Nanobody variants against UPF0102 protein CLV29_0643

The target was UPF0102 protein CLV29_0643 from Actinomycetes: MNRAELGQFGEDVAVRFLQAHGWTVVERNWRCRSGEIDIIARDGGLFVFCEVKARSGAGFGDPLEAVTRAKLQRLRELVGHWLGAYPGPRQVRIDAIAVIAGDDQLLLRHVRGIA

The starting binder was this nanobody: EVQLVESGGRLVRTGGSLRLSCAASGRTSGIALMGWFRQAPGKEREVVAAISWRDGSASHADFVKGRFTISRDNAKNTVYLQMNSLKPEDTAVYYCAAFRSPPGSNPTIVYWGQGTQVTVSS

Folding the sequences together gives this model.
Amino acid sequence: MNRAELGQFGEDVAVRFLQAHGWTVVERNWRCRSGEIDIIARDGGLFVFCEVKARSGAGFGDPLEAVTRAKLQRLRELVGHWLGAYPGPRQVRIDAIAVIAGDDQLLLRHVRGIA
Amino acid sequence: EVQLVESGGRLVRTGGSLRLSCAASGRTSGIALMGWFRQAPGKEREVVAAISWRDGSASHADFVKGRFTISRDNAKNTVYLQMNSLKPEDTAVYYCAAFRSPPGSNPTIVYWGQGTQVTVSS
Repeated sequence: MNRAELGQFGEDVAVRFLQAHGWTVVERNWRCRSGEIDIIARDGGLFVFCEVKARSGAGFGDPLEAVTRAKLQRLRELVGHWLGAYPGPRQVRIDAIAVIAGDDQLLLRHVRGIA
Repeated sequence: EVQLVESGGRLVRTGGSLRLSCAASGRTSGIALMGWFRQAPGKEREVVAAISWRDGSASHADFVKGRFTISRDNAKNTVYLQMNSLKPEDTAVYYCAAFRSPPGSNPTIVYWGQGTQVTVSS
């Protein structure tokens, strides 16, 4: 599985997971000049911006350790750009979703409120 | 500790229909959703459809919308995939998956079945 295919797989799994928990997916792969937001979703009145990290591997680890302080700052900037185009007051949160695709099992870890 | 057994895969003609089933057993408490994935030769596994164990709400990938329908039988811990208007590009091994997430649990563990082959001929 190349990196693009793994990323698409992880995002698809994450979307289905969120929808199964009652979230509405507002937008996927939103881009601006500064970068991209993987998933923009709504949990009731709360807009949640999800960073998806997918990797393949036989062992367990927390791929969310790769979500650095610098990455979080870029995500906050991207959310600001999205909000600038969206009218009205909004409650927002940034979440992370790790998808580890192994040969025998897949793990999904949803961490609410990483920023 | 969740065992999944798929059945129903076979050879069908383009335009045909097929129904897959998947029975879950073992530690089925804490299953949050079940779904179907597929893997065509030389391609990565992709999500086809999922159904919430909480309220039965379903979602489907865009490439199967209107043709495939996921459903469940609560009493049997079984999910189904009704596949209509089949195309050669639907040829793949179809895997059942269960996402088990007991209350307070992190991570969610996804269990796979062994897969069932669907082949759609021209």

All structures and binding outcomes here were computed, and none was measured.

The first variant carried Leu33Phe in CDR1, numbering straight along the chain. The original leucine rested against target Ala20. What the mutation produced was weaker predicted binding, with no reliable placement on the target. The aromatic ring may have been too bulky here, and the starting design remained the current lead.

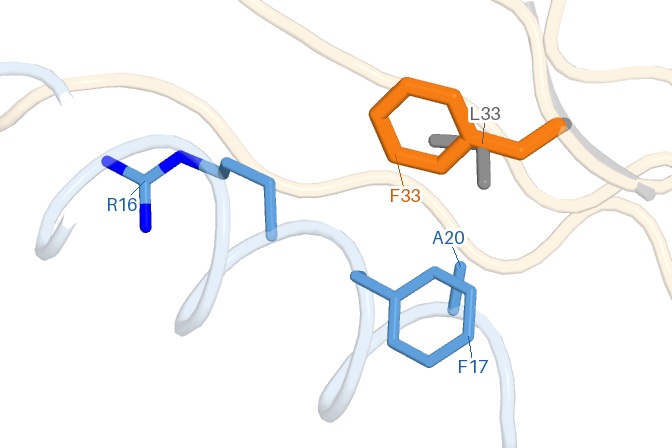
Leu33Phe is overlaid on the earlier pose, with the old side chain gray, the new one orange, and target Arg16, Phe17 and Ala20 blue. Throughout, dashed lines are the polar contacts of just the one model drawn; the text goes by what most predictions agree on, which may be fewer bonds.

Next came Val110Phe in CDR3, where the valine touched target Leu106 and shared a backbone hydrogen bond with it. Predicted binding was on par with that of the current lead, so valine stayed. Phenylalanine kept both interactions and reached target Phe9 and Val13, but contacts elsewhere came and went, perhaps cancelling any benefit.

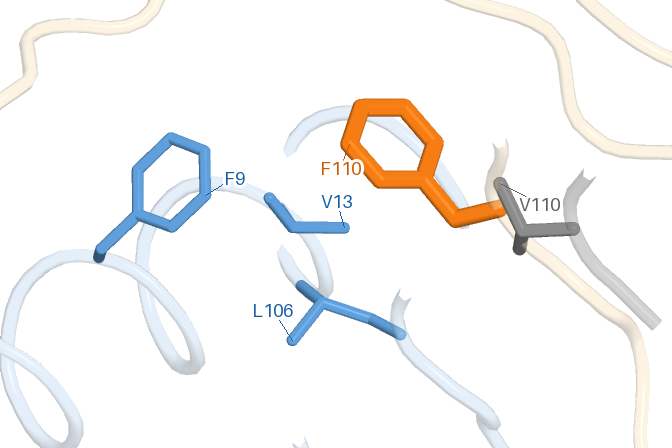
Val110Phe is shown with target Phe9, Val13 and Leu106.

Pro107Ala+Thr108Leu changed neighbours in CDR3. The proline lay against target Leu107 and Arg109, while the threonine touched target Phe17 and Leu108, pairing with the latter's backbone. Upon these mutations, the complex was predicted to form less readily. No dependable structure emerged, and either change could have been responsible.

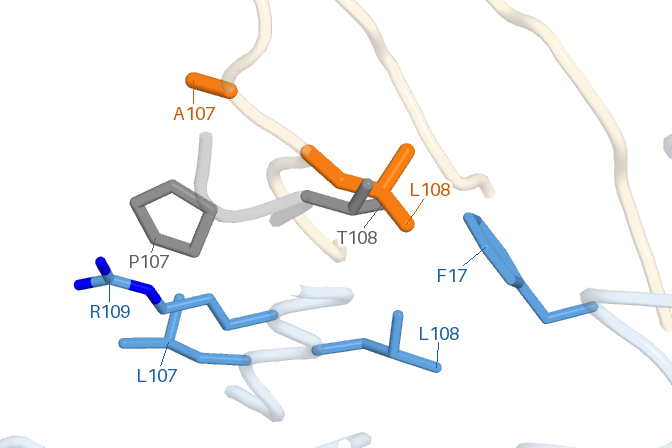
Pro107Ala+Thr108Leu is overlaid on the earlier pose beside target Phe17, Leu107, Leu108 and Arg109.

Ala32Phe+Thr108Glu replaced the same threonine along with a CDR1 alanine that grazed target His21. Given this pair, the model expected diminished binding and could not settle on an arrangement. A charge beside hydrophobic target residues may have been costly, although the added ring could also have interfered.

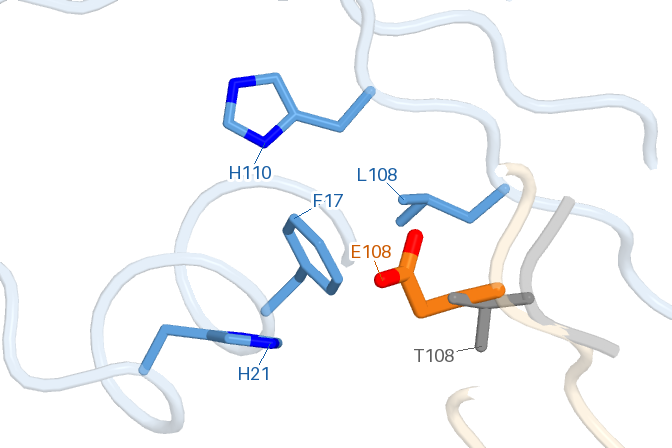
Thr108Glu is shown with target Phe17, His21, Leu108 and His110.

Arg54Ile+Pro107Ile removed a CDR2 arginine that skimmed target Ala20, His21 and Gly22, plus the proline beside target Leu107 and Arg109. This variant was predicted to keep roughly the affinity of the current lead and was not adopted. Binder Ile54 met target His21, and binder Ile107 retained only target Arg109, suggesting an even trade.

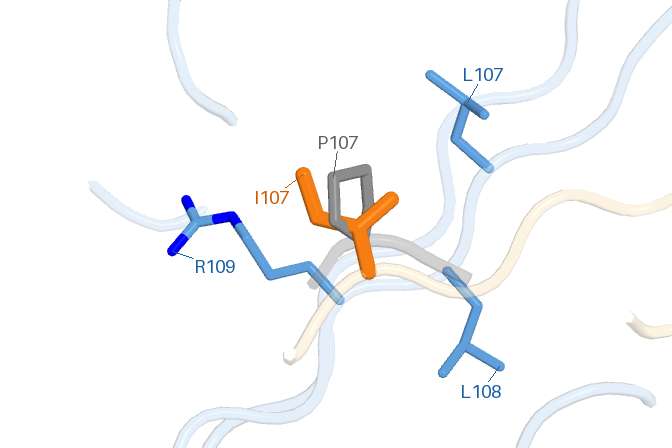
Pro107Ile is shown with target Leu107, Leu108 and Arg109.

Leu33Val shortened the CDR1 side chain resting on target Ala20. What it produced was far tighter predicted binding, and this variant became the current lead. Valine touched target Phe17 as well as Ala20. Meanwhile, binder Ser59 gained a hydrogen bond to target Gln19, and binder Ser52 let go of target Ala20. A compact side chain, branched close to the backbone, probably let the target helix settle more comfortably against the nanobody.

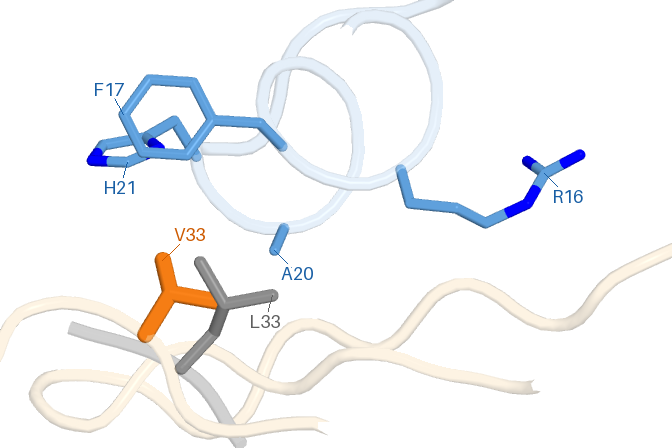
Leu33Val is shown with target Arg16, Phe17, Ala20 and His21.

With Val33 in place, Thr108Ile altered the CDR3 residue that lay against target Leu108 and bonded to its backbone. Predicted binding was far worse than that of the current lead, and the binder's position was uncertain. Isoleucine keeps threonine's branching but adds bulk and lacks the hydroxyl, so size or polarity may have mattered.

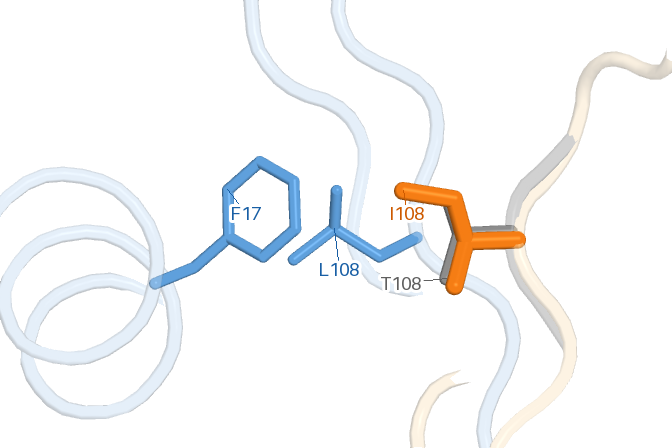
Thr108Ile is shown with target Phe17 and Leu108.

Ala32Thr enlarged the CDR1 alanine at the edge of target His21. Upon this mutation, the modelled complex formed less readily. Threonine still only brushed that histidine, while neighbouring binder Val33 lost target Phe17. The larger residue may have nudged the loop out of a useful position.

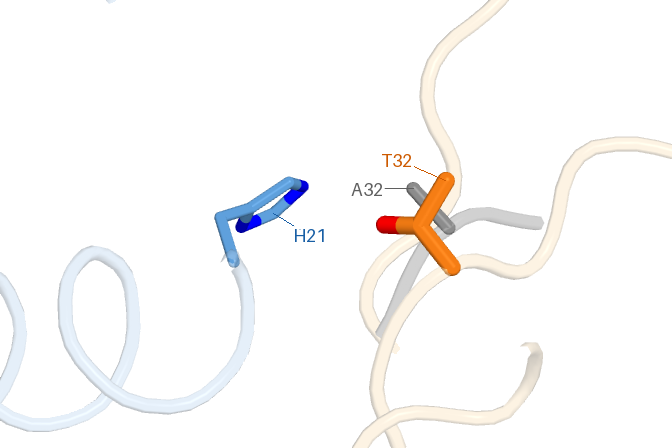
Ala32Thr is shown with target His21.

Val33His replaced the valine nestled against target Phe17 and Ala20. Given this mutation, the model expected greatly diminished binding and offered no trustworthy geometry. As with phenylalanine earlier, a rigid ring probably fitted poorly, and histidine also brought polarity to a hydrophobic spot.

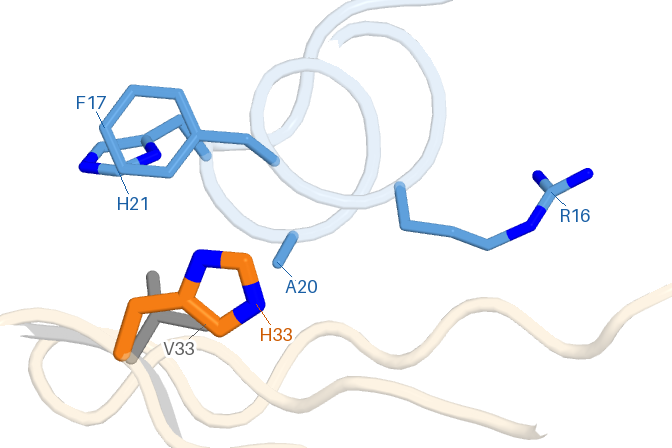
Val33His is overlaid on the earlier pose beside target Arg16, Phe17, Ala20 and His21.

Val110Leu changed the CDR3 residue paired with target Leu106. The variant was predicted to lose a great deal of affinity, and its contacts could not be assigned reliably. Valine favors the extended backbone used in strand pairing more than leucine does, which might have contributed. Size alone was a poor explanation, since phenylalanine had been tolerated in the starting design.

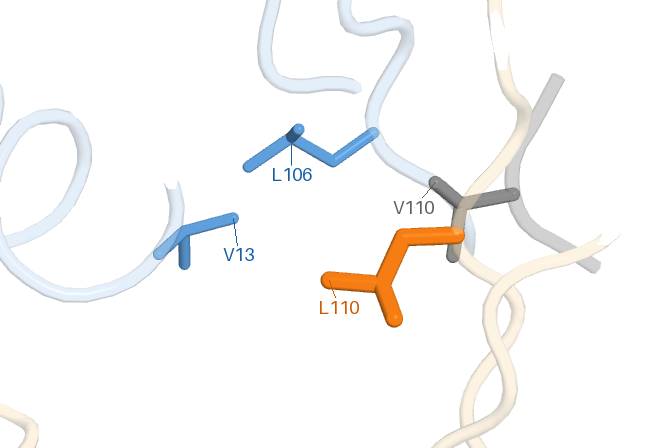
Val110Leu is shown with target Val13 and Leu106.

Ala50Met lengthened a CDR2 side chain that touched target Arg16. It produced much tighter predicted binding, and Met50 joined Val33 in the current lead. Methionine kept target Arg16 and extended to Val13 and Phe17, on successive turns of the same helix. Its flexible, nonpolar chain probably filled space that alanine had left empty.

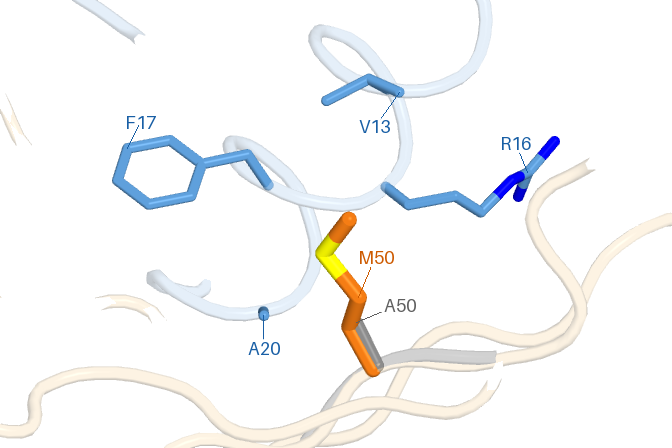
Ala50Met is shown with target Val13, Arg16, Phe17 and Ala20.

Ser59Trp+Thr108Asn replaced a CDR2 serine that hydrogen bonded to target Arg16 and Gln19, together with the threonine paired with target Leu108. Computed binding was far worse than that of the current lead, with no clear docking arrangement. Either the helix contacts or the strand pairing could have suffered, and this variant could not separate the two.

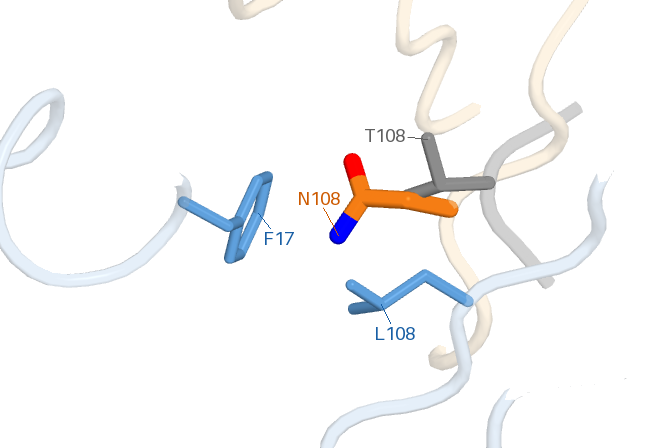
Thr108Asn is shown with target Phe17 and Leu108.

Thr108Asn+Val110Phe changed the CDR3 residues paired with target Leu108 and Leu106, respectively. Upon these mutations, the complex was predicted to form far less readily. The backbone bonds survived, and asparagine added a hydrogen bond to the backbone of target Leu108, but it no longer packed against that residue. Binder Met50 and Phe99 also lost target Val13. Poorer hydrophobic packing may have outweighed the new bond, though neither mutation could be blamed alone.

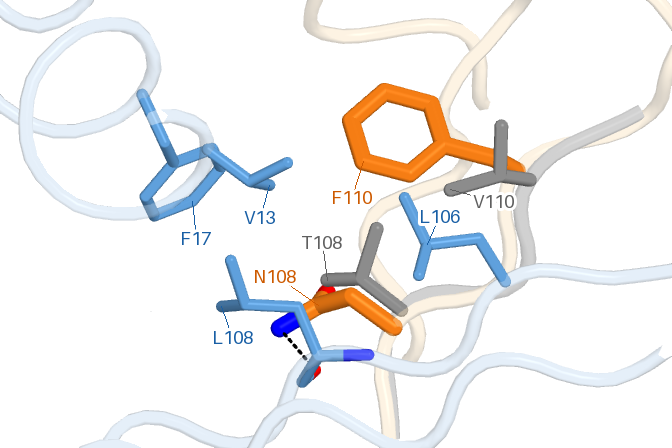
Thr108Asn+Val110Phe is shown with target Val13, Phe17, Leu106 and Leu108.

Met50Phe+Val110Phe put rings in place of the methionine spanning target Val13, Arg16 and Phe17 and the valine on target Leu106. Given both, the model expected sharply diminished binding. Each ring kept its predecessor's partners, but binder Phe99, Thr108 and Trp112 lost their packing against target Val13, Leu108 and Leu106, respectively. Despite some gains elsewhere, the combined bulk may have lifted neighbouring side chains away.

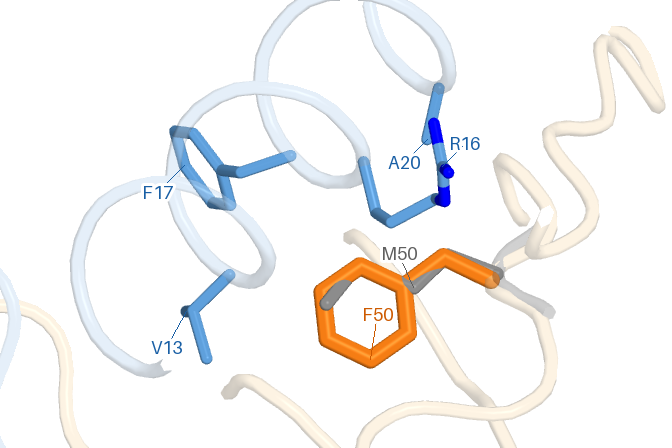
Met50Phe is shown with target Val13, Arg16, Phe17 and Ala20.

Ser59Trp then came alone, replacing the serine bonded to target Arg16 and Gln19. This variant was predicted to lose much of its affinity, and no convincing complex emerged. Tryptophan was thus enough to do harm without any change at binder position 108, presumably by crowding a close polar contact.

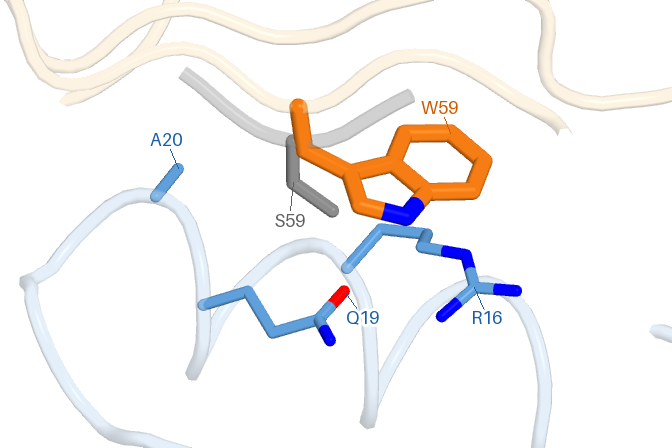
Ser59Trp is shown with target Arg16, Gln19 and Ala20.

Met50Glu+Ser59Arg introduced charges at the CDR2 positions that together touched target Val13, Arg16, Phe17 and Gln19. Predicted binding was far worse than that of the current lead, and the geometry was unresolved. Glutamate may have been ill suited to the hydrophobic patch, or the new arginine may have repelled target Arg16.

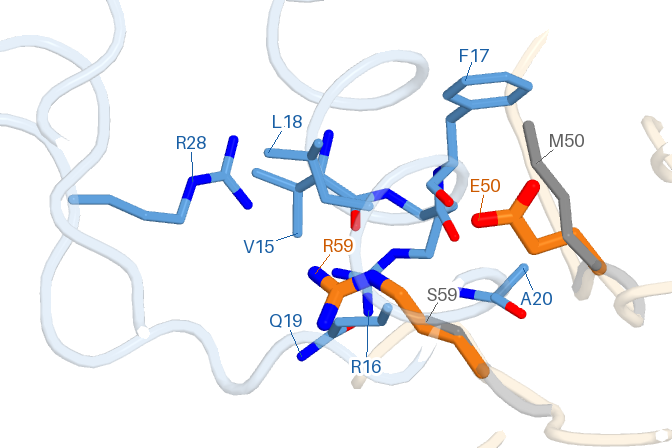
Met50Glu+Ser59Arg is overlaid on the earlier pose near target residues including Arg16, Phe17, Gln19 and Ala20.

Asp55Ser+Pro107Trp changed a CDR2 aspartate with no lasting target contact and the CDR3 proline, which by now only grazed target Leu108 and Arg109. Upon these mutations, the modelled complex formed more readily, and both entered the current lead. Tryptophan spread across target Ala98, Ile100, Leu107, Leu108 and Arg109. Binder Ser55 just reached target Ala20, while binder Ser57 gained hydrogen bonds to the backbone of target Gln19 and Ala20. Covering the largely hydrophobic strand surface plausibly helped, but so might the adjustment in CDR2, so the credit belonged to the pair.

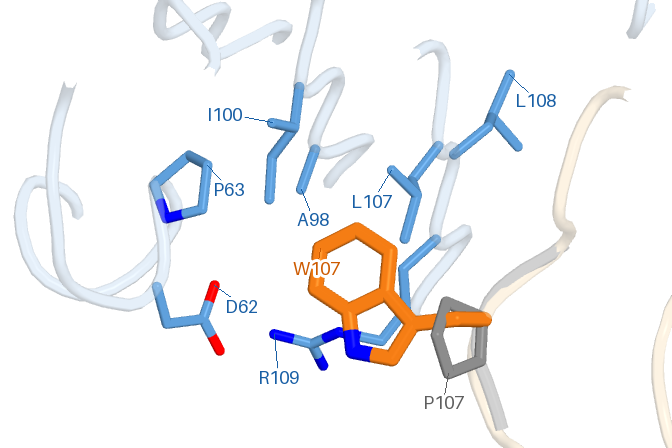
Pro107Trp is shown with target residues including Ala98, Ile100, Leu107, Leu108 and Arg109.

Ser59Trp returned on this new background, where serine still bonded to target Arg16 and Gln19. Given the mutation, the model expected diminished binding. This time tryptophan touched both residues and bonded to the glutamine, but the bond to the arginine disappeared. Binder Phe37, Val47 and Met50 also lost target Leu106, Asp12 and Val13, respectively. Although CDR3 gained contacts, the large ring seemed to disturb the wider fit.

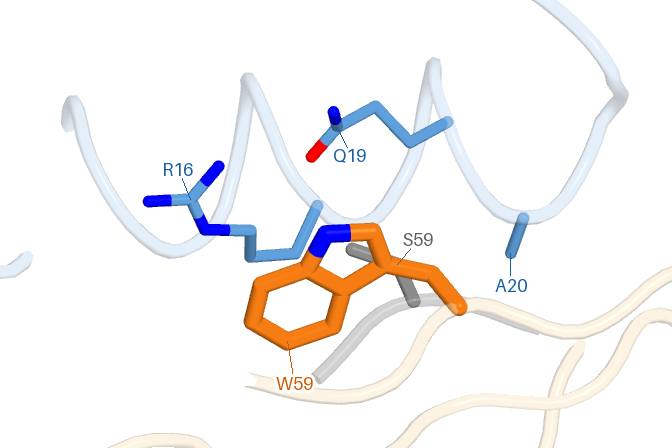
Ser59Trp is shown beside target Arg16, Gln19 and Ala20.

Val33Ile+Ile51Leu altered the CDR1 valine on target Phe17 and Ala20 and a CDR2 isoleucine that scarcely reached that same alanine. The variant was predicted to keep about the same affinity, so the current lead stood. Binder Ile33 retained valine's partners and added target His21, while binder Leu51 remained peripheral. This was consistent with position 33 preferring a nonpolar side chain branched near the backbone.

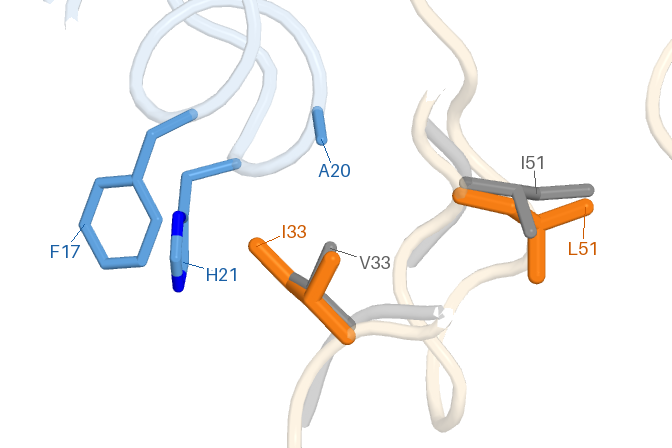
Val33Ile+Ile51Leu is shown with target Phe17, Ala20 and His21.

The best design overall carried Leu33Val+Ala50Met+Asp55Ser+Pro107Trp. It had a confidently modelled interface and far better predicted binding than the start. Its sequence was: EVQLVESGGRLVRTGGSLRLSCAASGRTSGIAVMGWFRQAPGKEREVVAMISWRSGSASHADFVKGRFTISRDNAKNTVYLQMNSLKPEDTAVYYCAAFRSPPGSNWTIVYWGQGTQVTVSS

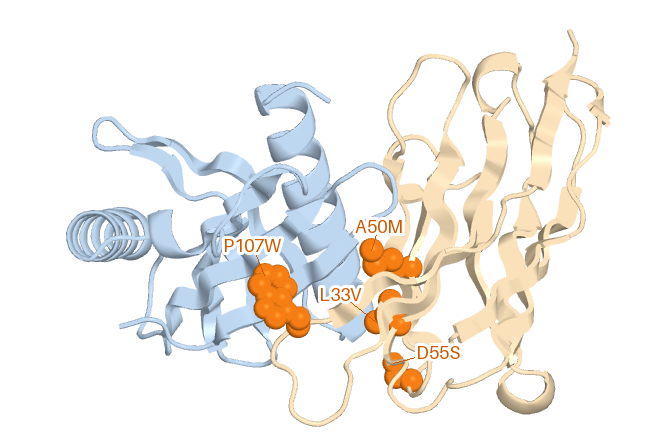
The whole final complex is shown with the target pale blue, the binder pale orange, and side chains that differ from the start as orange spheres.

So what did this target want from a binder? Along the target helix bearing Val13, Arg16, Phe17 and Ala20, the predictions favored nonpolar side chains of the proper shape: valine at binder position 33, with isoleucine apparently tolerated, and flexible methionine at 50. Beside these, they favored a small polar serine at 59, bonding to target Arg16 and Gln19. Binder framework residues Phe37 and Val47 also covered the helix, though they were never varied.

Along the target strand, the predictions favored keeping binder Thr108 and Val110, backbone to backbone with target Leu108 and Leu106. They also favored a broad tryptophan at binder position 107, at least in company with Ser55. The changes to avoid in the binder were rings at 33, tryptophan at 59, threonine at 32, isoleucine at 108 and leucine at 110, along with paired charges at 50 and 59, or phenylalanine at 110 combined with Phe50 or Asn108.